Client: The target is a DUF192 domain-containing protein from a Planctomycetota bacterium: MVCRNLTKGNVVASRLAMADTFETRRRGYLGRTSIEPGEGMLLTPCYAIHMVGMKFALDVVFLDREMRVVAAYADVPPGTLNRSSRKAHSTLELPAGTIAAKRIEVGDTLQVLTPEEAKAAPEAKAEAK

The starting antibody Fv, each chain numbered sequentially: VH: QVQLQESGPGLVKPSETLSLTCTVSGYSLISGKAWGWIRQPPGKGLEWIGSIYTTVRTYYNPSLKTRVTISVDTSKNQFSLKLSSVTAADTAVYYCARILLLKNQRTGRISPIFFIWGQGTMVTVSS VL: QSALTQPPSASGSPGQSVTISCTGTSSNIGGGYGVSWYQQHPGKAPKLMIYENSNRRSGVPDRFSGSKSGNTASLTVSGLQAEDEADYYCSSRTDGDSSVFGGGTKLTVL

A model of the two together, with the target as the first chain:
């Protein structure tokens, strides 16, 4: 899957995994030693996360039911006991630094697309830098 | 590959409620996608019925708004149409569709496109 | 009545070009909302051909092209082939958050 920022017109993650079952939400990125640029995971439903057992930091983005960014936490370290948002319905986990690099801001609306759909919605020119 | 399939009764009596289901394969409806219903009376043009965004936000054709409900069942990966108090004028082929929202870079306007269509199901309203 | 006006029919001979118009108002096409075009063969579901005025969907031949000026969008089919005989619908969004379709154009290949 692909995660695109509809508000800004840029790609946030080109290799988005879906965690929409109890087991996949519980696992998340546990067991991994690294995460590559362009990877991401959408946990749904999910309003809270922890980093206990994680081996690397993540950027964490909380989304409401309309896929609007309600909170964004950069560089959440391994072992963090809790990050949450009462307004969230889903949580997007990204490589550390992605919030800054992709200019993710509270109020932005995100989309989940197939690769074919992402071709119909080309990235905005502003990403060229 | 994403596929959409309409299902429901092909015959509905006047004054009753038309109820259709669209089953989606190849996608999870949980992921904040947009879906719609379009109909086409025999020998006539396409008419947008309504759309549902992100499982909760709906928009309906003003001419049908008082009679239309669109909803999502994420556990079955389905979305549904209910049209109440039907008459012969509601006889049509009913299509479900995947809606893609696009931002126009020049105007900033966001517009839907009907990206993937089901094959359609004929519904006849008759005694 | 359709919110977008299309000619009810159009025709051309194989190899020629045909242009189908779609005229709206300042509340839809003229308000900066993108126009999409759908092809429908008899008994089949519509298929998206053109979106955001001029972009072809993957797999659509380049002899299909779209444009927009003011309140009017156009679909041009060049190098007409027998398989292009179908109904064509334009669509756009309104300021009232509705989607609207044109009345459709029956394209005949002579």
């Amino acid at each position: 899957m692909v995660c695109r920022n509809l508000t800004k017109g840029n790609v946030v993650a080109s290799r988005l995994a879906m965690a929409d079952t109890f087991e996949t939400r519980r696992r998340g990125y546990l067991g991994r030693t690294s995460i590559e640029p362009g990877e991401g995971m959408l946990l749904t439903p999910c309003y809270a996360i922890h980093m206990v057992g994680m081996k690397f930091a993540l950027d964490v983005v909380f989304l409401d039911r309309e896929m609007r960014v309600v909170a964004a936490y950069a560089d959440v370290p391994p072992g963090t006991l809790n990050r949450s948002s009462r307004k969230a319905h889903s949580t997007l986990e990204l490589p550390a630094g992605t919030i800054a690099a992709k200019r993710i801001e509270v109020g932005d609306t995100l989309q989940v697309l197939t690769p074919e759909e992402a071709k119909a919605a080309p990235e905005a020119k502003a990403e060229a830098k | 590959q994403v596929q959409l399939q309409e299902s429901g009764p092909g015959l509905v009596k006047p004054s009753e409620t038309l109820s259709l289901t669209c089953t989606v394969s190849g996608y999870s409806l949980i992921s904040g996608k947009a879906w719609g219903w379009i109909r086409q009376p025999p020998g006539k043009g396409l008419e947008w019925i309504g759309s549902i965004y992100t499982t909760v936000r709906t928009y309906y054709n003003p001419s049908l708004k008082t009679r239309v409900t669109i909803s999502v069942d994420t556990s079955k990966n389905q979305f549904s149409l209910k049209l109440s108090s039907v008459t012969a004028a509601d006889t049509a082929v009913y299509y479900c569709a995947r809606i893609l929202l696009l931002k126009n870079q020049r105007t900033g306007r966001i517009s839907p496109i009907f990206f993937i269509w089901g094959q359609g199901t004929m519904v006849t309203v008759s005694s | 009545q359709s919110a977008l006006t299309q000619p009810p029919s159009a025709s051309g001979s194989p190899g020629q070009s045909v242009t189908i118009s779609c005229t709206g108002t300042s509340s839809n096409i003229g308000g900066g909302y993108g126009v999409s075009w759908y092809q429908q063969h008899p008994g089949k579901a519509p298929k998206l051909m053109i979106y955001e005025n001029s972009n072809r969907r993957s797999g659509v031949p380049d002899r299909f092209s779209g444009s927009k000026s003011g309140n009017t969008a156009s679909l041009t089919v060049s190098g007409l082939q027998a398989e292009d005989e179908a109904d064509y619908y334009c669509s756009s969004r309104t300021d009232g958050d509705s989607s609207v379709f044109g009345g459709g154009t029956k394209l005949t290949v002579l």

Consultant: Every structure and outcome here is a computed prediction, with no lab measurement behind it.

Client: In CDR-H1, heavy Y27 touches target M1 and T114 and hydrogen-bonds to E117; heavy Y53 has no steady contact. Should heavy Y27D+Y53H be avoided?

Consultant: No, it boosts predicted binding and becomes the current lead. Heavy D27 sits near the like charge of target E117, and heavy H53 makes no steady contact, so neither obviously explains the gain. Heavy I30 and K33 now reach target D20 and V112, respectively.

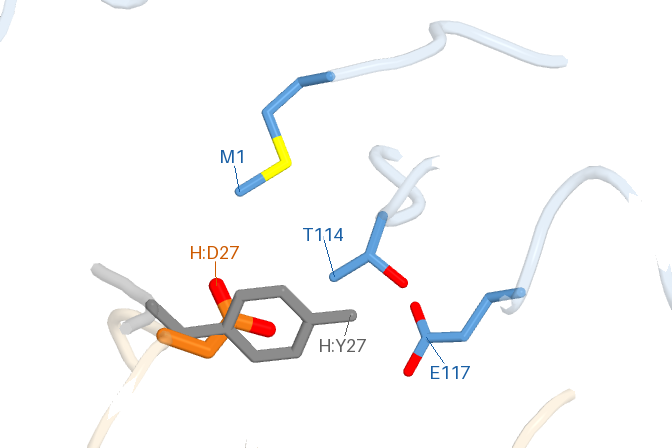
Heavy Y27D beside target M1, T114 and E117, with the old side chain gray, the new orange and the target blue. In every panel, a dashed line is a polar contact in that particular model; a bond that most other predictions lack is treated as absent in the text.

Client: Heavy I30 meets target D20, while heavy T54 touches E66 and hydrogen-bonds to R65's backbone. How would you describe the impact of heavy I30R+T54S?

Consultant: Negligible in the prediction, so the lead stands. Heavy R30 touches target D20 without a salt bridge, and heavy S54 keeps E66 but loses the hydrogen bond.

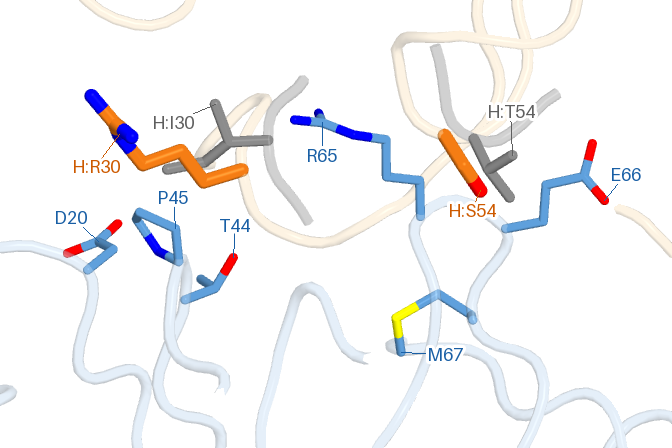
Heavy I30R+T54S with target D20, R65 and E66.

Client: Heavy T55 has no steady contact, and heavy L100 in CDR-H3 grazes target L113, E117 and A120. Does heavy T55Y+L100I attach better?

Consultant: Yes, the model has it attaching better, and it becomes the current lead. Heavy I100 packs against target L113 and E117, while heavy Y55 brushes R65. The pose shifts, bringing heavy I30 onto target M18 and V112. Snugger hydrophobic packing may help, but neither change can take sole credit.

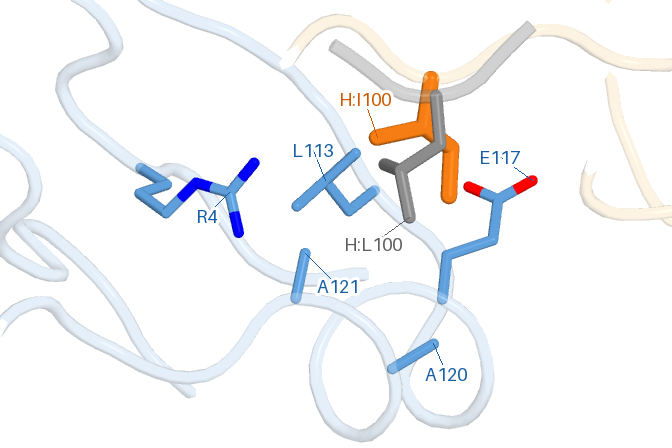
Heavy L100I with target L113, E117 and A120.

Client: Heavy R98 forms a salt bridge with target E117 and hydrogen-bonds to V112's backbone. Heavy R98M: keep or toss?

Consultant: Toss; predicted binding worsens sharply, and no reliable pose emerges. Methionine has neither the charge nor the hydrogen-bond donors of arginine, which probably anchors this loop.

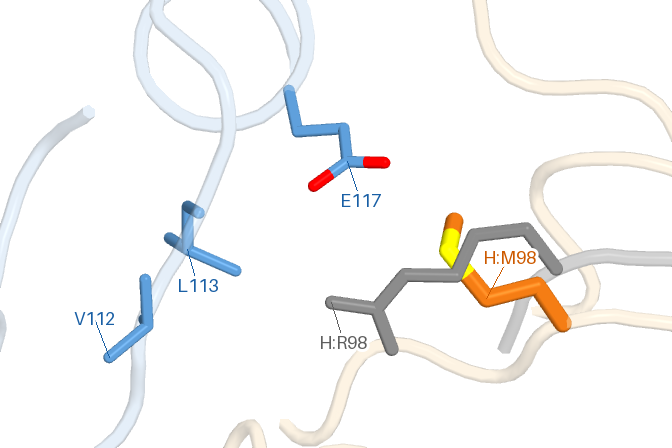
Heavy R98M with target V112, L113 and E117.

Client: Heavy G32 makes a backbone-to-backbone hydrogen bond with target R65, and heavy K33 rests on V112. Is binding worse or better with heavy G32L+K33L?

Consultant: Worse, by prediction. Heavy L33 still touches target V112, but heavy L32 loses the bond and only skims residues such as M18 and L42. Added bulk may displace the loop, though the two effects aren't separated.

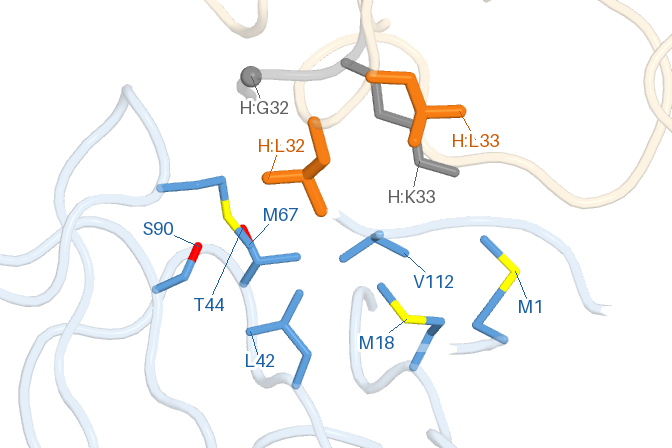
Heavy G32L+K33L with target M18, L42 and V112.

Client: Heavy L102 lightly contacts target R4, L6 and A121. Should heavy L102F be avoided?

Consultant: No, computed binding rises, making this the current lead. Heavy F102 packs against target R4 and A121, and heavy L101 gains contact with L6. The broad ring likely fills space that leucine left open.

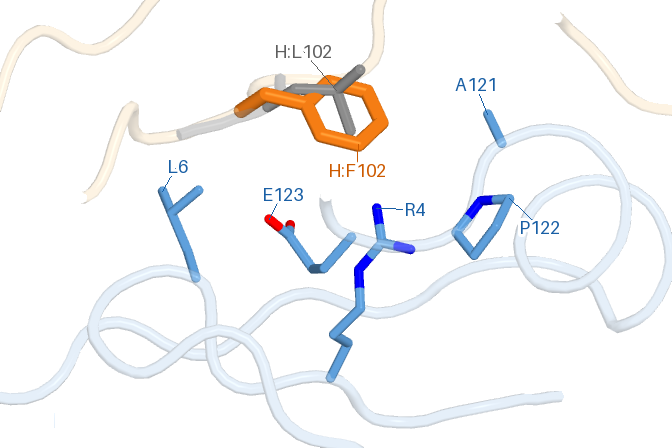
Heavy L102F with target R4, L6 and A121.

Client: Heavy D27 now touches target T114, still near E117. What is the impact of restoring tyrosine with heavy D27Y?

Consultant: Strongly negative, the model says. Heavy Y27 touches target M1 and T114, but heavy V2, I30 and S31 lose their contacts with T114, V112 and R65, respectively. The larger residue may unseat CDR-H1.

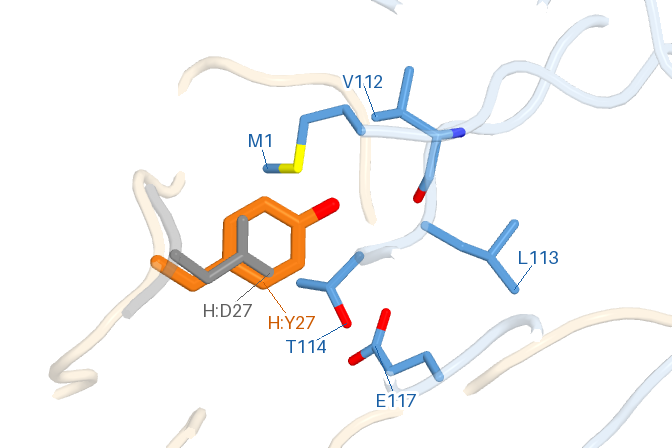
Heavy D27Y with target M1, T114 and E117.

Client: Heavy D27 lies by target T114 and E117, and light R56 grazes A120. Does heavy D27R + light R56K attach better?

Consultant: No, it is predicted to attach far less well. Heavy R27 gains a salt bridge to target E117 and a hydrogen bond to V112's backbone, yet heavy V2 and I30 lose contacts. Light K56 still just grazes target A120. As with tyrosine, bulk at heavy 27 may be the trouble, despite the attractive charge pairing.

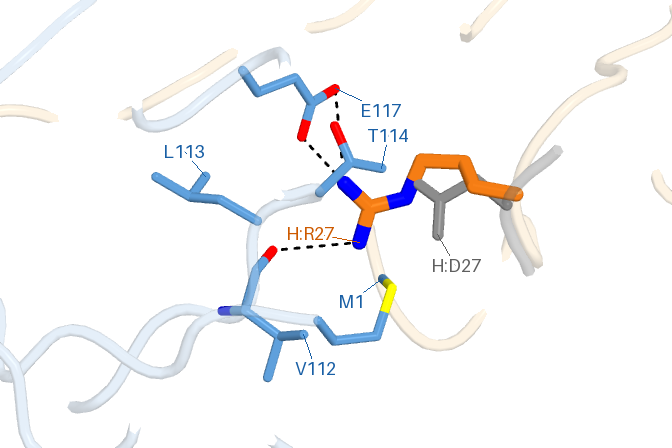
Heavy D27R with target V112, T114 and E117.

Client: Heavy R109 in CDR-H3 has no steady target contact. Heavy R109K: keep or toss?

Consultant: Either; predicted binding is about the same, and the lead stays. Lysine keeps the charge and likewise makes no lasting contact.

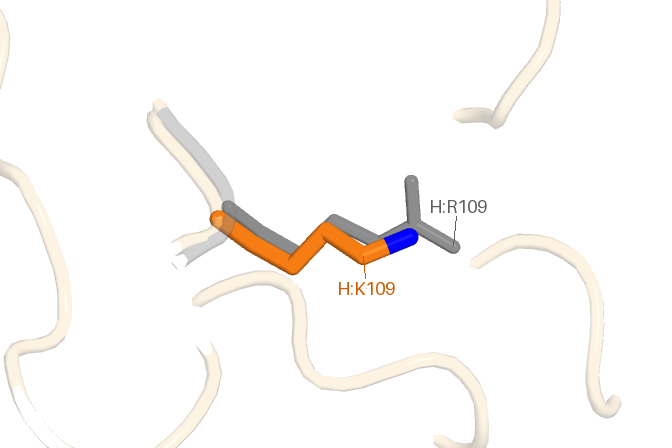
Heavy R109K, with no target residue close enough to draw.

Client: With heavy D27 on target T114 and heavy R109 free of steady contacts, is binding worse or better with heavy D27Y+R109K?

Consultant: Much worse, as modelled. Heavy Y27 again meets target M1 and T114, and the same heavy V2, I30 and S31 contacts disappear. Since heavy R109K alone is neutral, tyrosine is the likely cause.

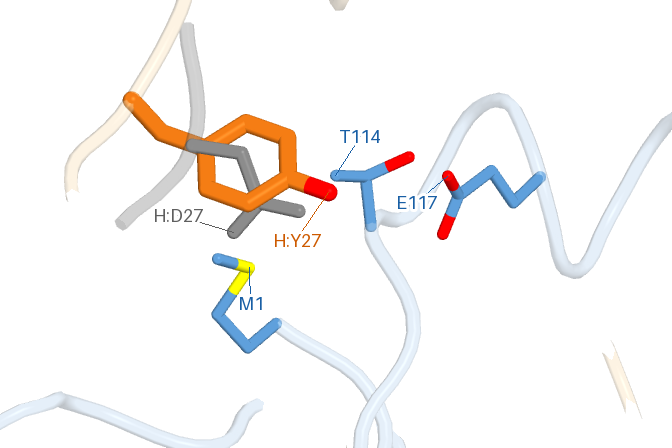
Heavy D27Y with target M1, T114 and E117.

Client: Heavy D27 touches target T114, and heavy I100 sits against L113 and E117. Should heavy D27G+I100S be avoided?

Consultant: Yes, predicted binding drops steeply, leaving no trustworthy pose. Glycine may loosen CDR-H1 and serine removes hydrophobic bulk; either could be responsible.

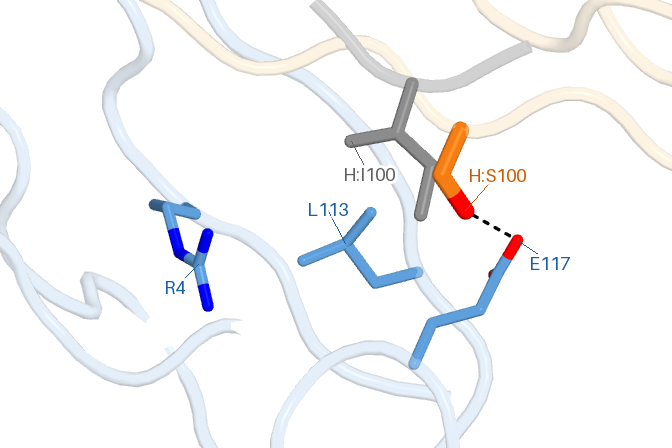
Heavy I100S with target R4, L113 and E117.

Client: Heavy S31 hydrogen-bonds to target R65's backbone and touches H89; heavy K103 rests on T7. How would you describe the impact of heavy S31N+K103R?

Consultant: Negative, going by the prediction. Heavy R103 adds target L6 and a hydrogen bond to T7's backbone, but heavy N31 keeps only H89. Heavy G32 and V56 also let go of target R65, which may be the cost.

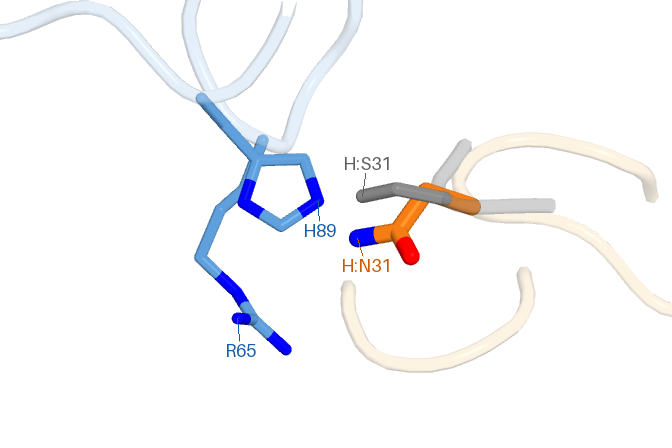
Heavy S31N with target R65 and H89.

Client: In CDR-H2, heavy V56 lies against target R65 and E66. Does heavy V56G attach better?

Consultant: No, it is expected to attach less well. Glycine makes no steady contact, and heavy S31 loses its bond to target R65. Valine probably helps hold this target loop through packing.

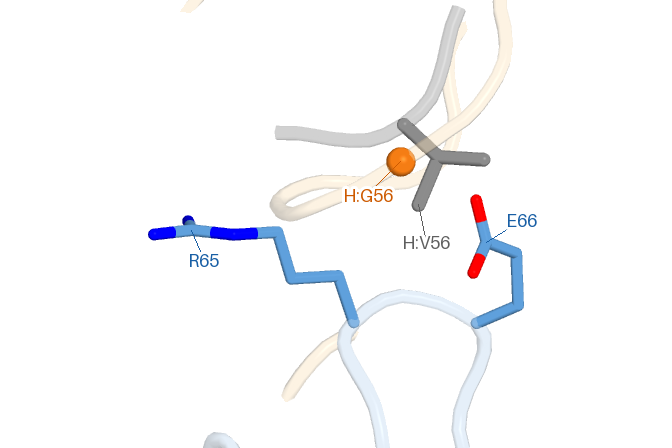
Heavy V56G with target R65 and E66.

Client: Heavy Y55 brushes target R65, and heavy I100 contacts L113 and E117. The reversion heavy Y55T+I100L: keep or toss?

Consultant: Toss; computed binding falls a long way. Heavy L100 touches the same target residues and heavy T55 nothing steadily, while heavy V2, I30 and S31 lose contacts. The lead's pair may matter by positioning the binder.

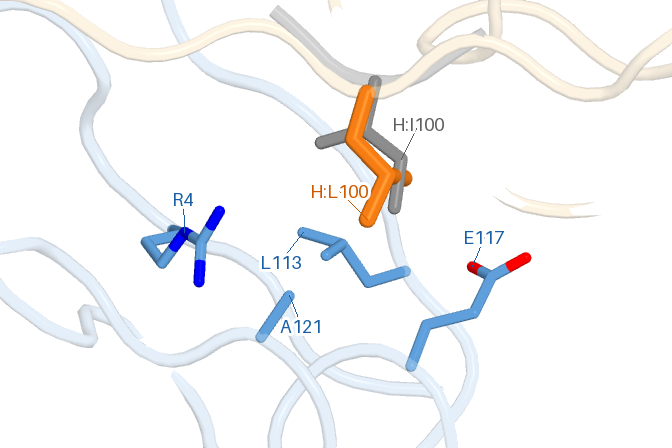
Heavy I100L with target L113, E117 and A121.

Client: Heavy K33 leans on target V112. Is binding worse or better with heavy K33M alone?

Consultant: Worse, in the model. Methionine keeps target V112 and adds L113, but heavy V2 and S31 lose contacts. Both mutants that remove this charge decline, so it may matter, though lysine shows no salt bridge to the target.

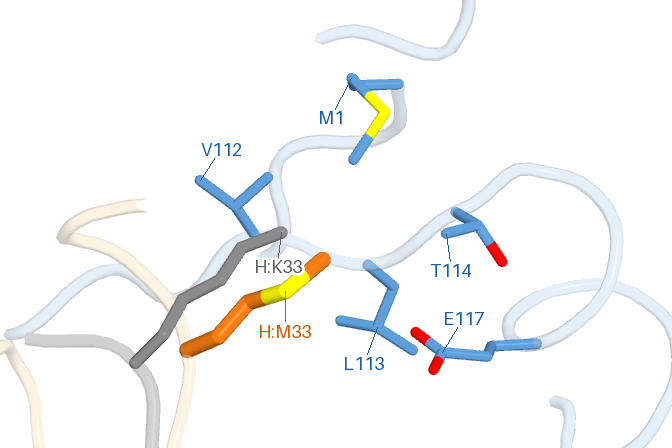
Heavy K33M with target V112, L113 and E117.

Client: Heavy F102 contacts target R4 and A121, and heavy K103 touches T7. Should heavy F102L+K103R be avoided?

Consultant: Yes, predicted binding drops. Heavy R103 again reaches target L6 and bonds to T7's backbone, but heavy L102 only skims R4 and A121. Losing the ring plausibly hurts, given its earlier benefit; heavy K103R is never tested alone.

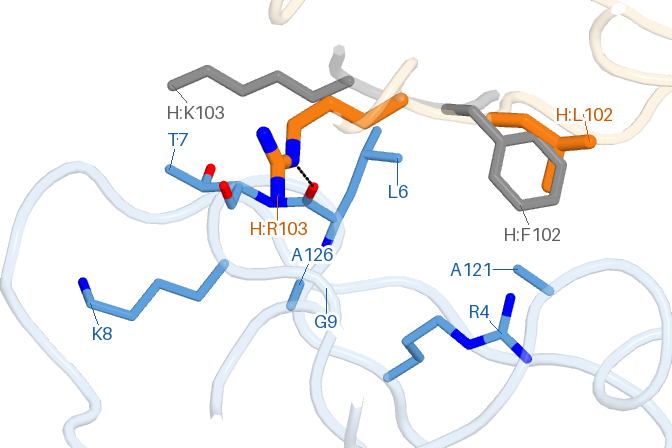
Heavy F102L+K103R with target R4, L6, T7 and A121.

Client: Which design comes out best overall?

Consultant: The current lead, heavy Y27D+Y53H+T55Y+L100I+L102F, has a confidently modelled interface and is predicted to bind far better than the start: VH: QVQLQESGPGLVKPSETLSLTCTVSGDSLISGKAWGWIRQPPGKGLEWIGSIHTYVRTYYNPSLKTRVTISVDTSKNQFSLKLSSVTAADTAVYYCARIILFKNQRTGRISPIFFIWGQGTMVTVSS VL: QSALTQPPSASGSPGQSVTISCTGTSSNIGGGYGVSWYQQHPGKAPKLMIYENSNRRSGVPDRFSGSKSGNTASLTVSGLQAEDEADYYCSSRTDGDSSVFGGGTKLTVL

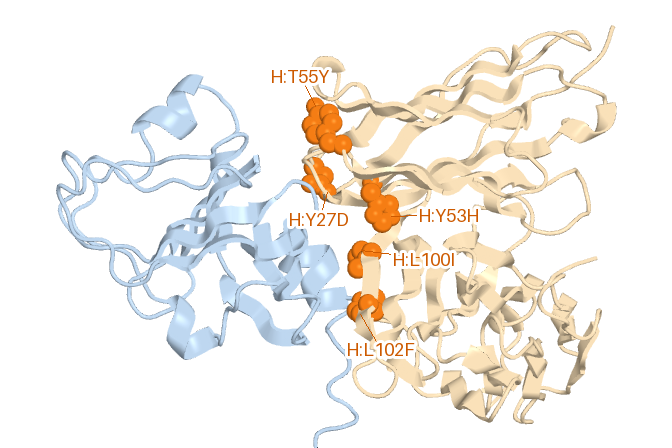
The final complex, target pale blue and binder pale orange, with changed side chains as orange spheres.

Client: So what does this target want from a binder?

Consultant: The predictions favor a CDR-H3 that grips the target's V112–A121 stretch: arginine at heavy 98 for E117, isoleucine at heavy 100 against L113, kept together with heavy Y55, and an aromatic ring at heavy 102 over R4 and A121. Light Y51 and S58 add contacts around target A120–P122.

At the target's R65–E66 loop, they favor small heavy S31 and G32 for backbone hydrogen bonds and heavy V56 for packing, with heavy R57 pairing with E66. They also prefer lysine at heavy 33 and, despite the nearby like charge, aspartate at heavy 27.

They argue against bulky residues at heavy 27, uncharged replacements at heavy 33 or 98, and stripping the side chain from heavy 56. A new salt bridge or hydrogen bond is no promise of better predicted binding when neighboring contacts are lost.